Mutating an antibody Fv against a 2Fe-2S ferredoxin-type protein

The target was the 2Fe-2S ferredoxin-type domain-containing protein from unclassified Candidatus Gracilibacteria.

Target sequence, possibly one domain (residues named without a prefix): MITIKDSNGNILKELPADLNKTLLEQLTEAGIDIPAACYTGVCGACMCEIEKGSDKINKNFTGEEGFPTDETEVMTCIAGITDPDAEIILKNIY

Starting Fv (heavy chain H: and light chain L:, each numbered sequentially): VH: EVQLQQSGAELVRPGASVKLSCTASGFTFTKYFMHWVKQRPEQGLEWIGRIYPKSGRTRYAPKFQDKATITADTSSNTAYLQLSSLTSEDTAVYYCTRQDFYGDDIKFYWGQGTTLTVSS VL: DIQMTQTTSSLSASLGDRVTISCRASQDIRIGPNWYQQKPDGTVKLLIYYDGRLASGVPSRFSGSGSGTDYSLTISNLEQEDIATYFCQQFSRLPLTFGGGTKLEIK

Predicted complex (target, then binder):
């Protein structure tokens, strides 16, 4: 289960996890407007905060190295979920 | 808007070290990268590296891995470039740039440049 | 590393001309390069970012185009203030890399 919140902490959507897609793809398909530009994890546009489930996120799911984030952040354009039963909470920083 | 003010020109001898500074003023957003760029006469621009000041994490171009150290102080909105074991190859103008990454609207700000002369 | 090549190092044109500056990447860069203008006094500003977006305050006579490995900056209706050196920069993968620059002069 993926929960995405706005920058104020309000829940925008809850969606089932898909292990075959990036976080950005899943959020975009669910109608959540996450900014993206480079799709390589470099520009920072797609960055979200991780509120819960950082240990269940592969930050290099696409194979792109990107720029290193800390444990509370993820470049959603290059990251994916490692566990189908994971409980993930993301917060939009915009 | 945001303005970047770099430290003044430096004249140093080979073998020394130098630390250049770059301070942002005006309205500043908290999600940004600071970059350093080198420009030698008759040569193009070279990206030295980037810091994410919120976390302190850096990446360098391989050429500068053993030459440059980039640091930042978020409380003063200042980034630093330290260059070690200076040679004549380090004589250049050094620019800082600030990359604000607020959504899909990106802002790049350039400092005025700092001239470094390494002379025996 | 991704190499960016601007094969034209200098370009001479007349006021009112339309000029095109080329930039080639050594591999697909996913998103178009940034374009920078460096004035003779050394001041640098961003003109174009991402896939051809115009930076704030930049005249609409500047435009970026291209895809894959081949990109260009076009300046329409050339003005005296456009005397500068123009650099492309790939912004897709670290280390970030610049083209060698194209110096534009008005004849």
């Amino acid at each position: 289960m993926i929960t995405i919140k706005d920058s104020n902490g309000n829940i925008l959507k809850e969606l089932p996890a898909d292990l075959n897609k990036t976080l950005l793809e899943q959020l975009t398909e669910a109608g959540i407007d996450i900014p993206a530009a480079c799709y390589t994890g470099v520009c920072g546009a797609c960055m979200c905060e991780i509120e819960k489930g950082s240990d269940k996120i592969n930050k290099n799911f696409t194979g792109e190295e990107g720029f290193p984030t800390d444990e509370t952040e993820v470049m959603t354009c290059i990251a994916g979920i490692t566990d189908p039963d994971a409980e993930i909470i993301l917060k939009n920083i915009y | 808007e945001v303005q970047l003010q770099q430290s003044g020109a430096e004249l140093v001898r080979p073998g020394a070290s130098v630390k250049l500074s770059c301070t942002a003023s005006g309205f500043t957003f908290t999600k940004y990268f600071m970059h350093w760029v080198k420009q030698r006469p008759e040569q193009g621009l070279e990206w030295i590296g980037r810091i994410y000041p919120k976390s302190g994490r850096t990446r360098y171009a391989p050429k500068f891995q053993d030459k440059a150290t980039i640091t930042a102080d978020t409380s003063s909105n200042t980034a630093y470039l330290q260059l070690s074991s200076l040679t004549s190859e380090d004589t250049a103008v050094y620019y800082c740039t600030r990359q604000d990454f607020y959504g899909d609207d990106i802002k790049f700000y350039w400092g005025q440049g700092t001239t470094l002369t390494v002379s025996s | 590393d991704i190499q960016m090549t601007q094969t034209t190092s200098s370009l001479s044109a007349s006021l009112g001309d339309r000029v095109t500056i080329s930039c080639r990447a050594s591999q697909d860069i996913r998103i178009g390069p940034n374009w920078y203008q460096q004035k003779p006094d050394g001041t640098v500003k961003l003109l174009i970012y991402y896939d051809g977006r115009l930076a704030s305050g930049v005249p609409s006579r500047f435009s970026g185009s291209g895809s894959g490995t081949d990109y260009s900056l076009t300046i329409s209706n050339l003005e005296q203030e456009d005397i500068a050196t123009y650099f492309c920069q790939q912004f897709s993968r670290l280390p970030l890399t610049f083209g060698g620059g194209t110096k534009l002069e008005i004849k």

Every structure and every verdict on binding came from prediction, not measurement.

Step 1. L:Y50N was predicted to be neutral. L:Tyr50 had rested against Ala37, whereas the smaller asparagine found no lasting partner. H:Ile106 took up contact with Ala37, which may have compensated. The starting design remained the running best.

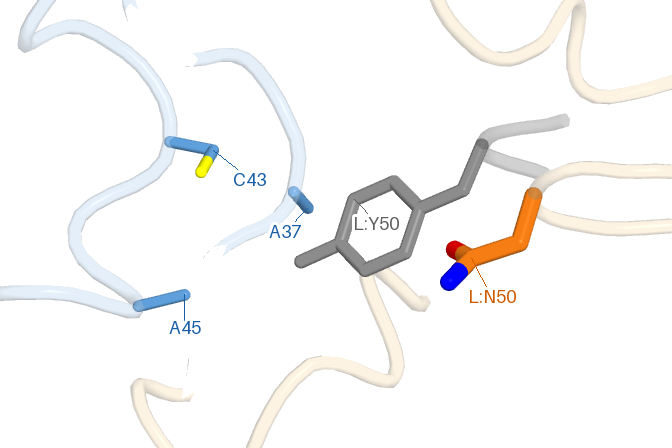
L:Y50N beside Ala37, Cys43 and Ala45, with the old side chain gray, the new one orange and target residues blue. Dashes in these pictures mark polar contacts in a single prediction; only those that persist from model to model count as bonds in the text.

Step 2. H:Y52K + L:F91R gave a large predicted loss. H:Tyr52 had lain against Phe67 and hydrogen-bonded to Glu73, while L:Phe91 had covered Cys43. Both rings became flexible, charged side chains, but the variant could not be placed reliably, and neither mutation could be singled out.

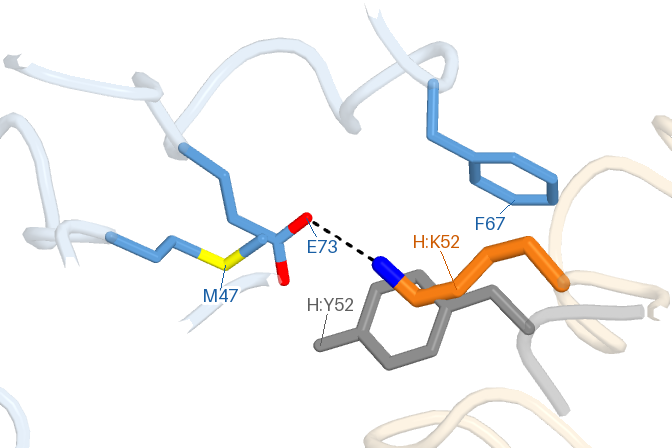
H:Y52K with Met47, Phe67 and Glu73.

Step 3. L:R93Y + L:L94K made the Fv far less likely to bind, by the model. L:Arg93 had formed a salt bridge with Glu64, and L:Leu94 had nestled against Val42 and Phe67. The new contacts were uncertain, though burying a lysine between those nonpolar residues could be costly.

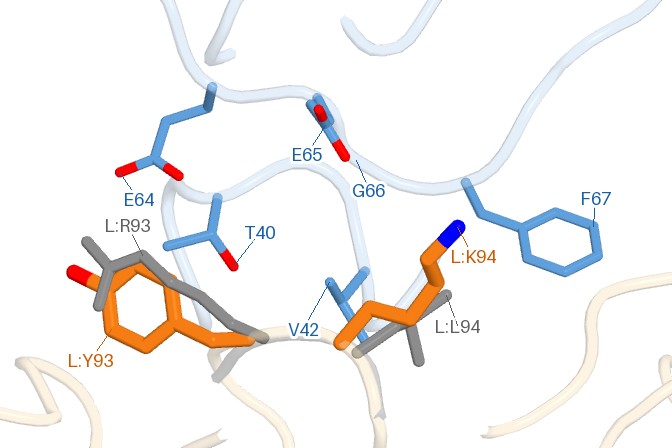
L:R93Y + L:L94K overlaid on the earlier pose, near Val42, Glu64 and Phe67.

Step 4. With H:F33W, the modelled interface deteriorated sharply. H:Phe33 had packed against Phe67, and no dependable arrangement emerged for tryptophan. Since both side chains are aromatic, the size or shape of the indole was a plausible cause.

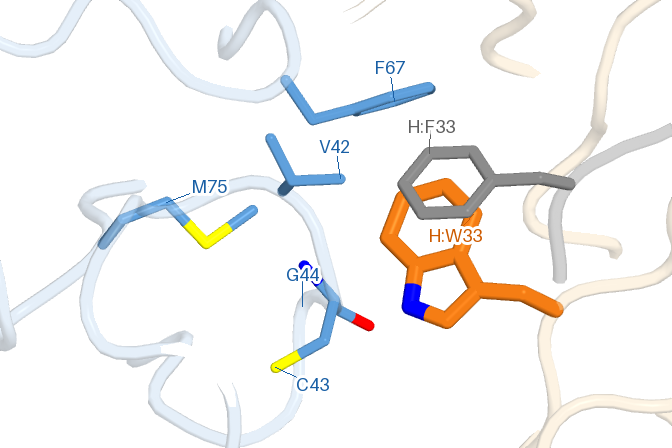
H:F33W among Val42, Gly44, Phe67 and Met75.

Step 5. H:R57S + H:Q99H was predicted to be strongly deleterious. H:Arg57 had touched Pro68 and hydrogen-bonded to the Thr69 backbone, while H:Gln99 had bonded to the Cys43 backbone. Short serine and ring-shaped histidine might not reproduce those bonds, but the complex was too uncertain to tell.

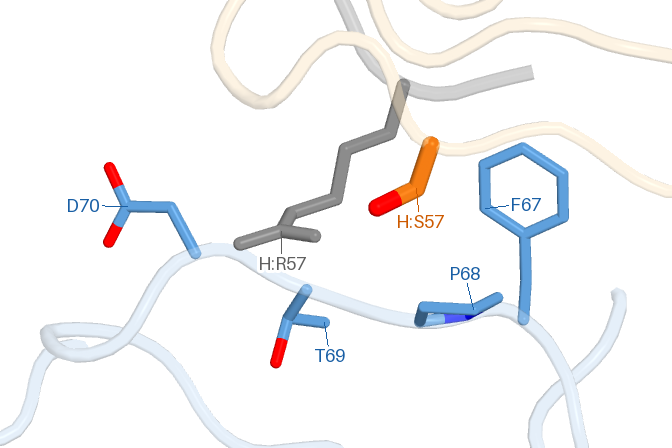
H:R57S alongside Phe67, Pro68, Thr69 and Asp70.

Step 6. L:R93K was predicted to weaken binding. Lysine kept the positive charge with which arginine had paired with Glu64, yet the Fv no longer docked convincingly. Charge alone therefore seemed insufficient at this position.

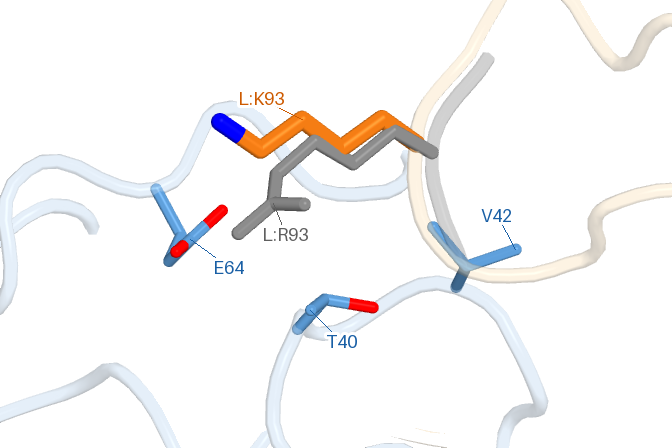
L:R93K near Thr40, Val42 and Glu64.

Step 7. H:G103N + L:L94P brought a large predicted loss. The H:Gly103 backbone had hydrogen-bonded to Tyr94, and L:Leu94 had met Val42 and Phe67. Removing glycine and adding proline both restrict backbone geometry, so either loop might have been distorted, although no trustworthy structure showed this.

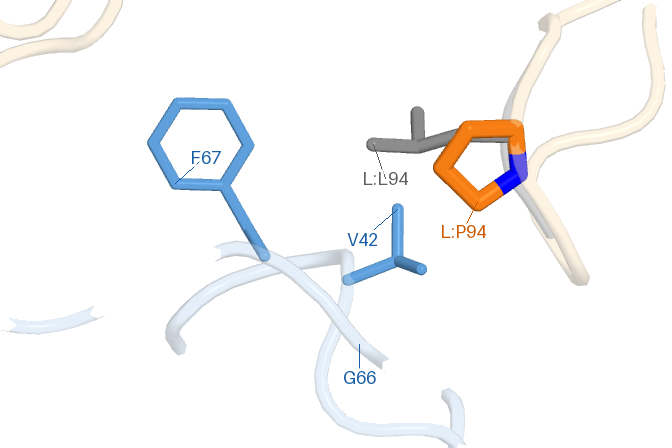
L:L94P superimposed on the earlier pose, with Val42, Gly66 and Phe67.

Step 8. H:Q99V was predicted to weaken binding greatly. The glutamine had hydrogen-bonded to the Cys43 backbone, which valine's short, nonpolar side chain cannot do. The variant's placement was unresolved, but this single mutation suggested that the polar contact mattered.

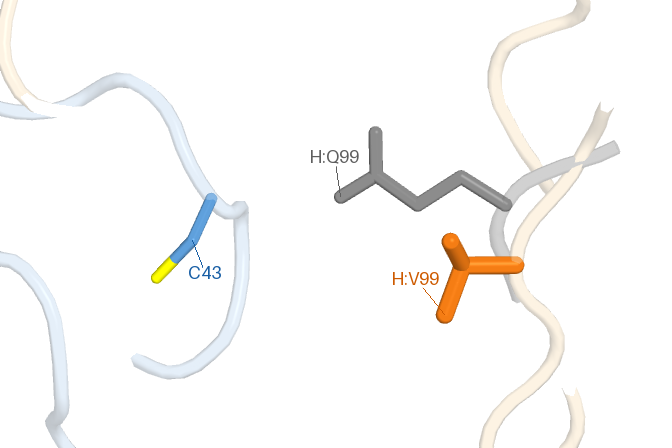
H:Q99V overlaid on the earlier pose, next to Cys43.

Step 9. L:R93Y alone was predicted to be neutral and was not kept. The Glu64 salt bridge disappeared, but tyrosine leaned on Thr40 and L:Arg30 gained a hydrogen bond to the Tyr39 backbone. The bridge thus appeared replaceable, which implicated L:L94K, alone or in combination, in step 3.

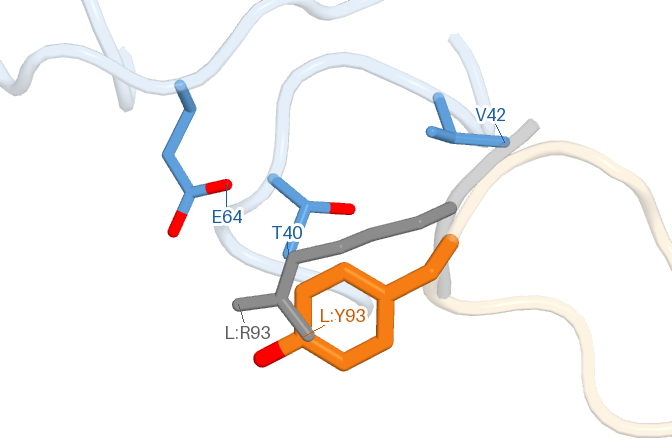
L:R93Y with Thr40, Val42 and Glu64.

Step 10. H:F101K + L:R30Q left the Fv less likely to bind, by the model. H:Phe101 had covered Gly44 and Met47; lysine instead touched Ala45 and Tyr94 and bonded to the Ala45 backbone. L:Gln30 stayed as peripheral as the arginine, and L:Leu94 lost Phe67. Lost nonpolar packing may have outweighed the new bond, though the mutations were not separated.

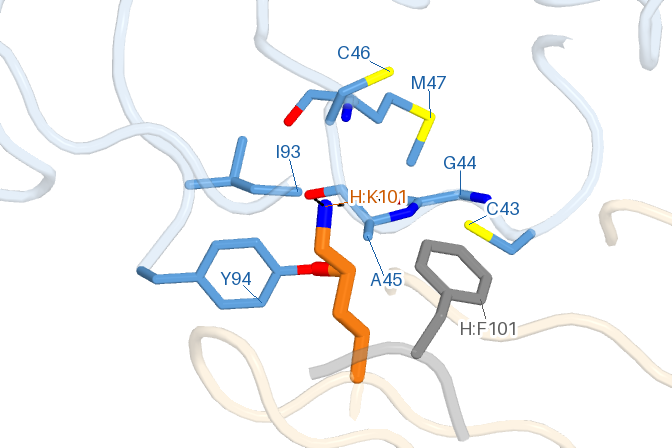
H:F101K among Gly44, Ala45, Met47 and Tyr94.

Step 11. With H:D104W + L:R53S, the modelled interface improved, and this variant became the running best. H:Asp104 had only grazed Pro35, whereas tryptophan spread across Asp33, Ile34, Pro35 and Ala36. Neither L:Arg53 nor its replacement held onto the target, and H:Phe101 lost its backbone bond to Tyr94. A broad ring replacing a negative charge near Asp33 was the likelier explanation, but it was not tested alone.

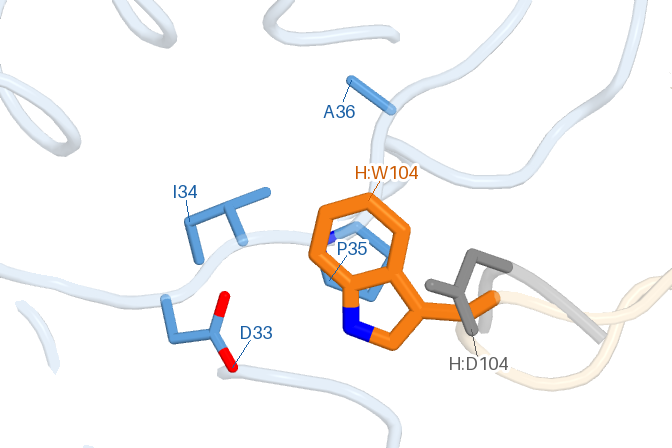
H:D104W beside Asp33, Ile34, Pro35 and Ala36.

Step 12. H:Y52F + H:G103L + L:L94P was predicted to be highly deleterious. It removed the tyrosine hydroxyl beside Glu73, added bulk where glycine had skimmed Pro35, Ala45 and Tyr94, and replaced the leucine lying against Val42 and Phe67. Without a credible new structure, any of these could have been responsible.

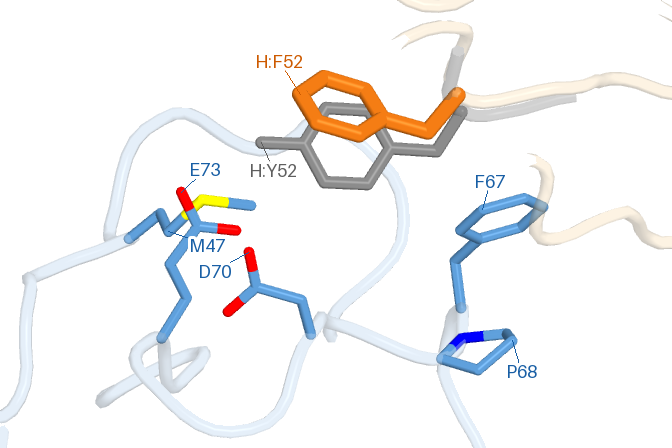
H:Y52F set onto the earlier pose, with Met47, Phe67 and Glu73.

Step 13. H:Y52R produced a large predicted gain and joined the running best. Arginine preserved tyrosine's contact with Phe67, added Met47, and turned the hydrogen bond to Glu73 into a salt bridge. H:Lys31 gave up its own bridge to Glu73, and H:Lys54 its packing there. Arginine probably suited this mixed patch because it offers both packing surface and positive charge. Lysine here had accompanied a large predicted loss in step 2, but alongside L:F91R.

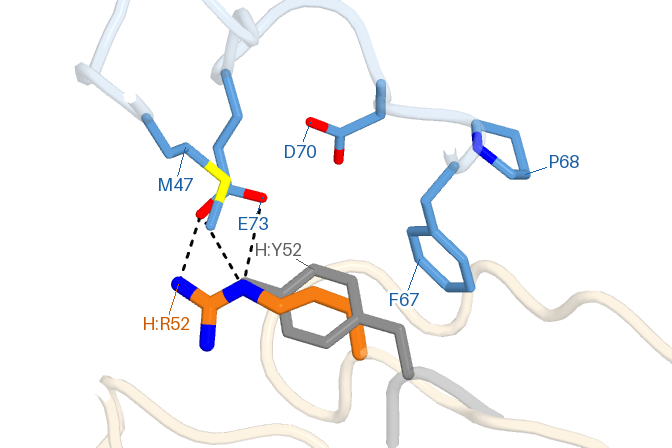
H:Y52R near Met47, Phe67 and Glu73.

Step 14. H:K54R + L:A55Y was predicted to weaken binding and was dropped. H:Lys54 had bridged only to Glu73; arginine added salt bridges to Glu49 and Asp70 and a hydrogen bond to Thr72. Neither L:Ala55 nor the tyrosine engaged the target consistently. These richer contacts did not explain the loss.

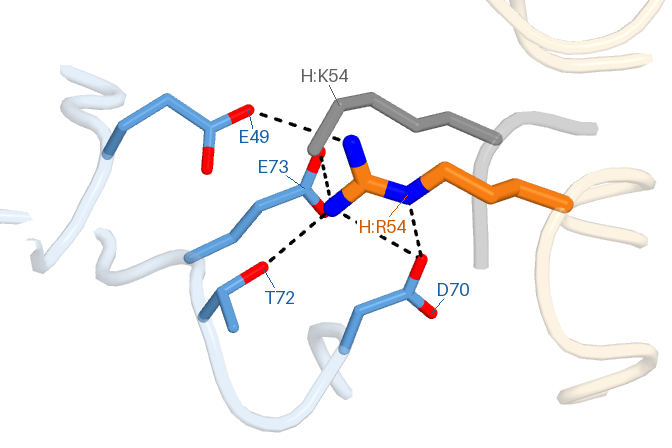
H:K54R among Glu49, Asp70, Thr72 and Glu73.

Step 15. With H:F33R + L:R30D, the modelled interface deteriorated severely. H:Arg33 traded phenylalanine's packing against Phe67 for a salt bridge with Glu73, and L:Asp30 settled against Cys38, which the arginine had only brushed. H:Arg50 lost its bond to the Val42 backbone, and H:Arg52 exchanged Met47 for Asp70. Together with step 4, this suggested a close fit for H:Phe33, although L:R30D may have contributed.

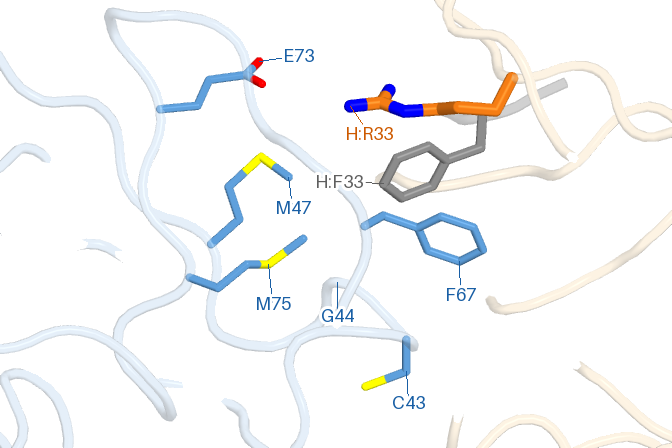
H:F33R with Gly44, Met47, Phe67 and Glu73.

Step 16. L:R93Q + L:L96V gave a predicted loss. Glutamine surrendered the Glu64 salt bridge and scarcely reached Val42, while valine lost leucine's faint touch on Val42. Unlike tyrosine in step 9, glutamine offered little packing in exchange, which may have mattered despite new contacts between L:Arg30 and Cys38. The share due to L:L96V was unknown.

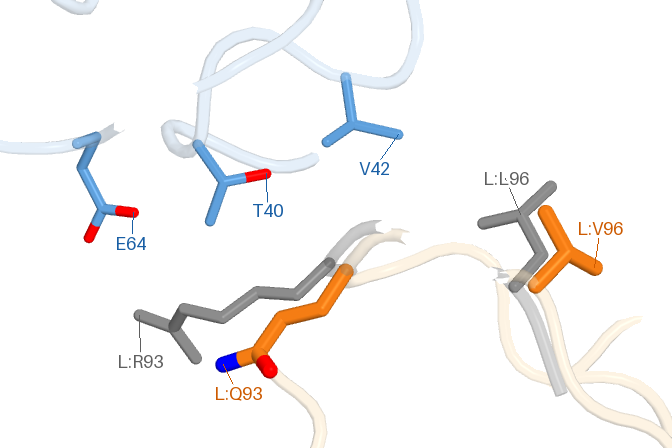
L:R93Q + L:L96V beside Thr40, Val42 and Glu64.

Step 17. H:K54R + H:K107E + L:S92V was predicted to strengthen binding, and all three mutations entered the running best. H:Arg54 kept the Glu73 salt bridge, added one to Glu49 and hydrogen-bonded to Thr72. L:Val92 retained serine's backbone bond to Thr40, and H:Glu107, like the lysine, had no stable target partner. Arginine looked suited to the acidic patch, but given step 14, the gain could not be assigned to it alone.

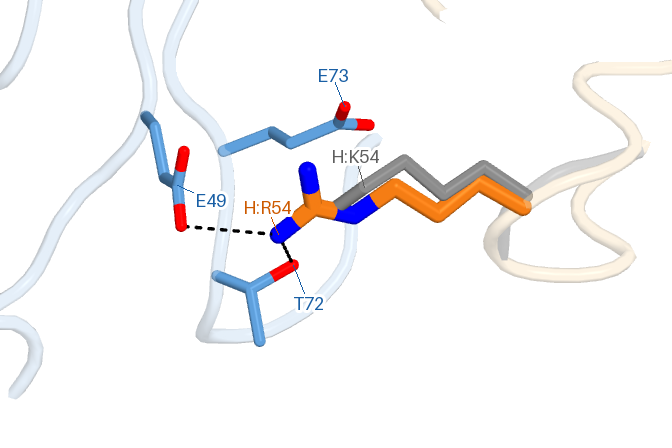
H:K54R next to Glu49, Thr72 and Glu73.

Step 18. L:I31V + L:F91T + L:L94F was predicted to be neutral, leaving the running best unchanged. L:Val31 still met Ala37 and Cys38, while L:Thr91 largely lost the contact phenylalanine had made with Cys43. L:Phe94 kept Val42 and Phe67 and also reached Gly66. Gains and losses in packing may have cancelled.

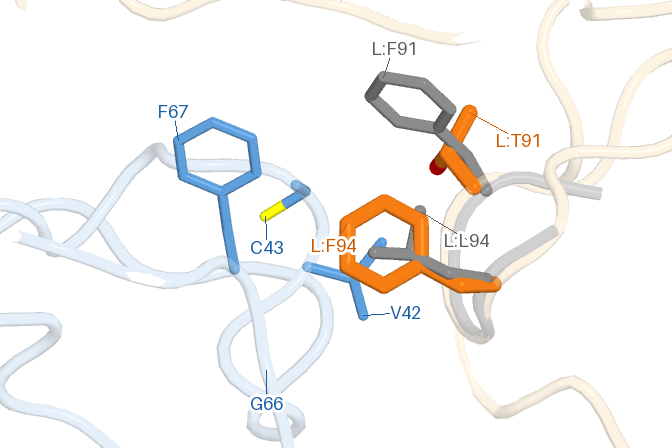
L:F91T + L:L94F with Val42, Cys43, Gly66 and Phe67.

The overall best design came from step 17 and carried H:Y52R + H:K54R + H:D104W + H:K107E + L:R53S + L:S92V. It was far more likely to bind than the starting Fv, by the model, and its interface was predicted with confidence.

Final Fv: VH: EVQLQQSGAELVRPGASVKLSCTASGFTFTKYFMHWVKQRPEQGLEWIGRIRPRSGRTRYAPKFQDKATITADTSSNTAYLQLSSLTSEDTAVYYCTRQDFYGWDIEFYWGQGTTLTVSS VL: DIQMTQTTSSLSASLGDRVTISCRASQDIRIGPNWYQQKPDGTVKLLIYYDGSLASGVPSRFSGSGSGTDYSLTISNLEQEDIATYFCQQFVRLPLTFGGGTKLEIK

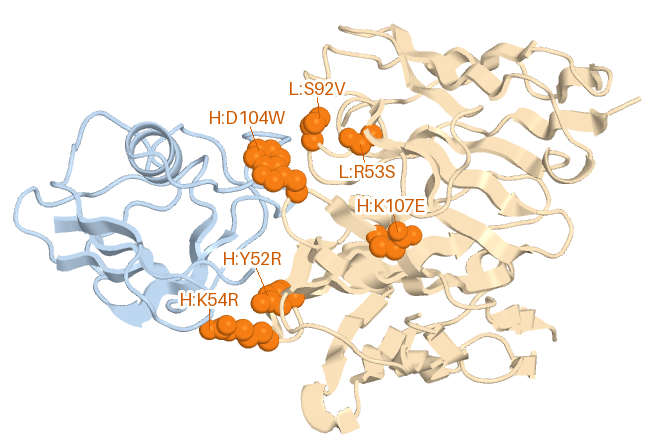
The whole final complex, with the target pale blue, the binder pale orange and side chains that differ from the start as orange spheres.

Overall, the predictions favored a binder that covered Phe67 and the stretch from Val42 to Met47 with fitted nonpolar side chains: phenylalanine at H:33 and H:101, and leucine or possibly phenylalanine at L:94. Around these, H:Gln99, H:Arg50 and H:Lys31 supplied hydrogen bonds to the target's backbone. Facing the acidic patch around Glu73, arginine was clearly preferred at H:52 and conditionally at H:54. Tryptophan at H:104 appeared useful for extending coverage to Pro35 and Ala36, while L:93 accepted either arginine or tyrosine.

The predictions disfavored tryptophan at H:33, valine at H:99 and lysine at L:93, each tested alone. Combined mutations argued more tentatively against positive charge at H:33, H:101, L:91 or L:94, proline at L:94, and replacing H:Gly103. Extra salt bridges did not guarantee a predicted gain; the clearest benefit came where a complementary charge was added and the existing packing against Phe67 was preserved.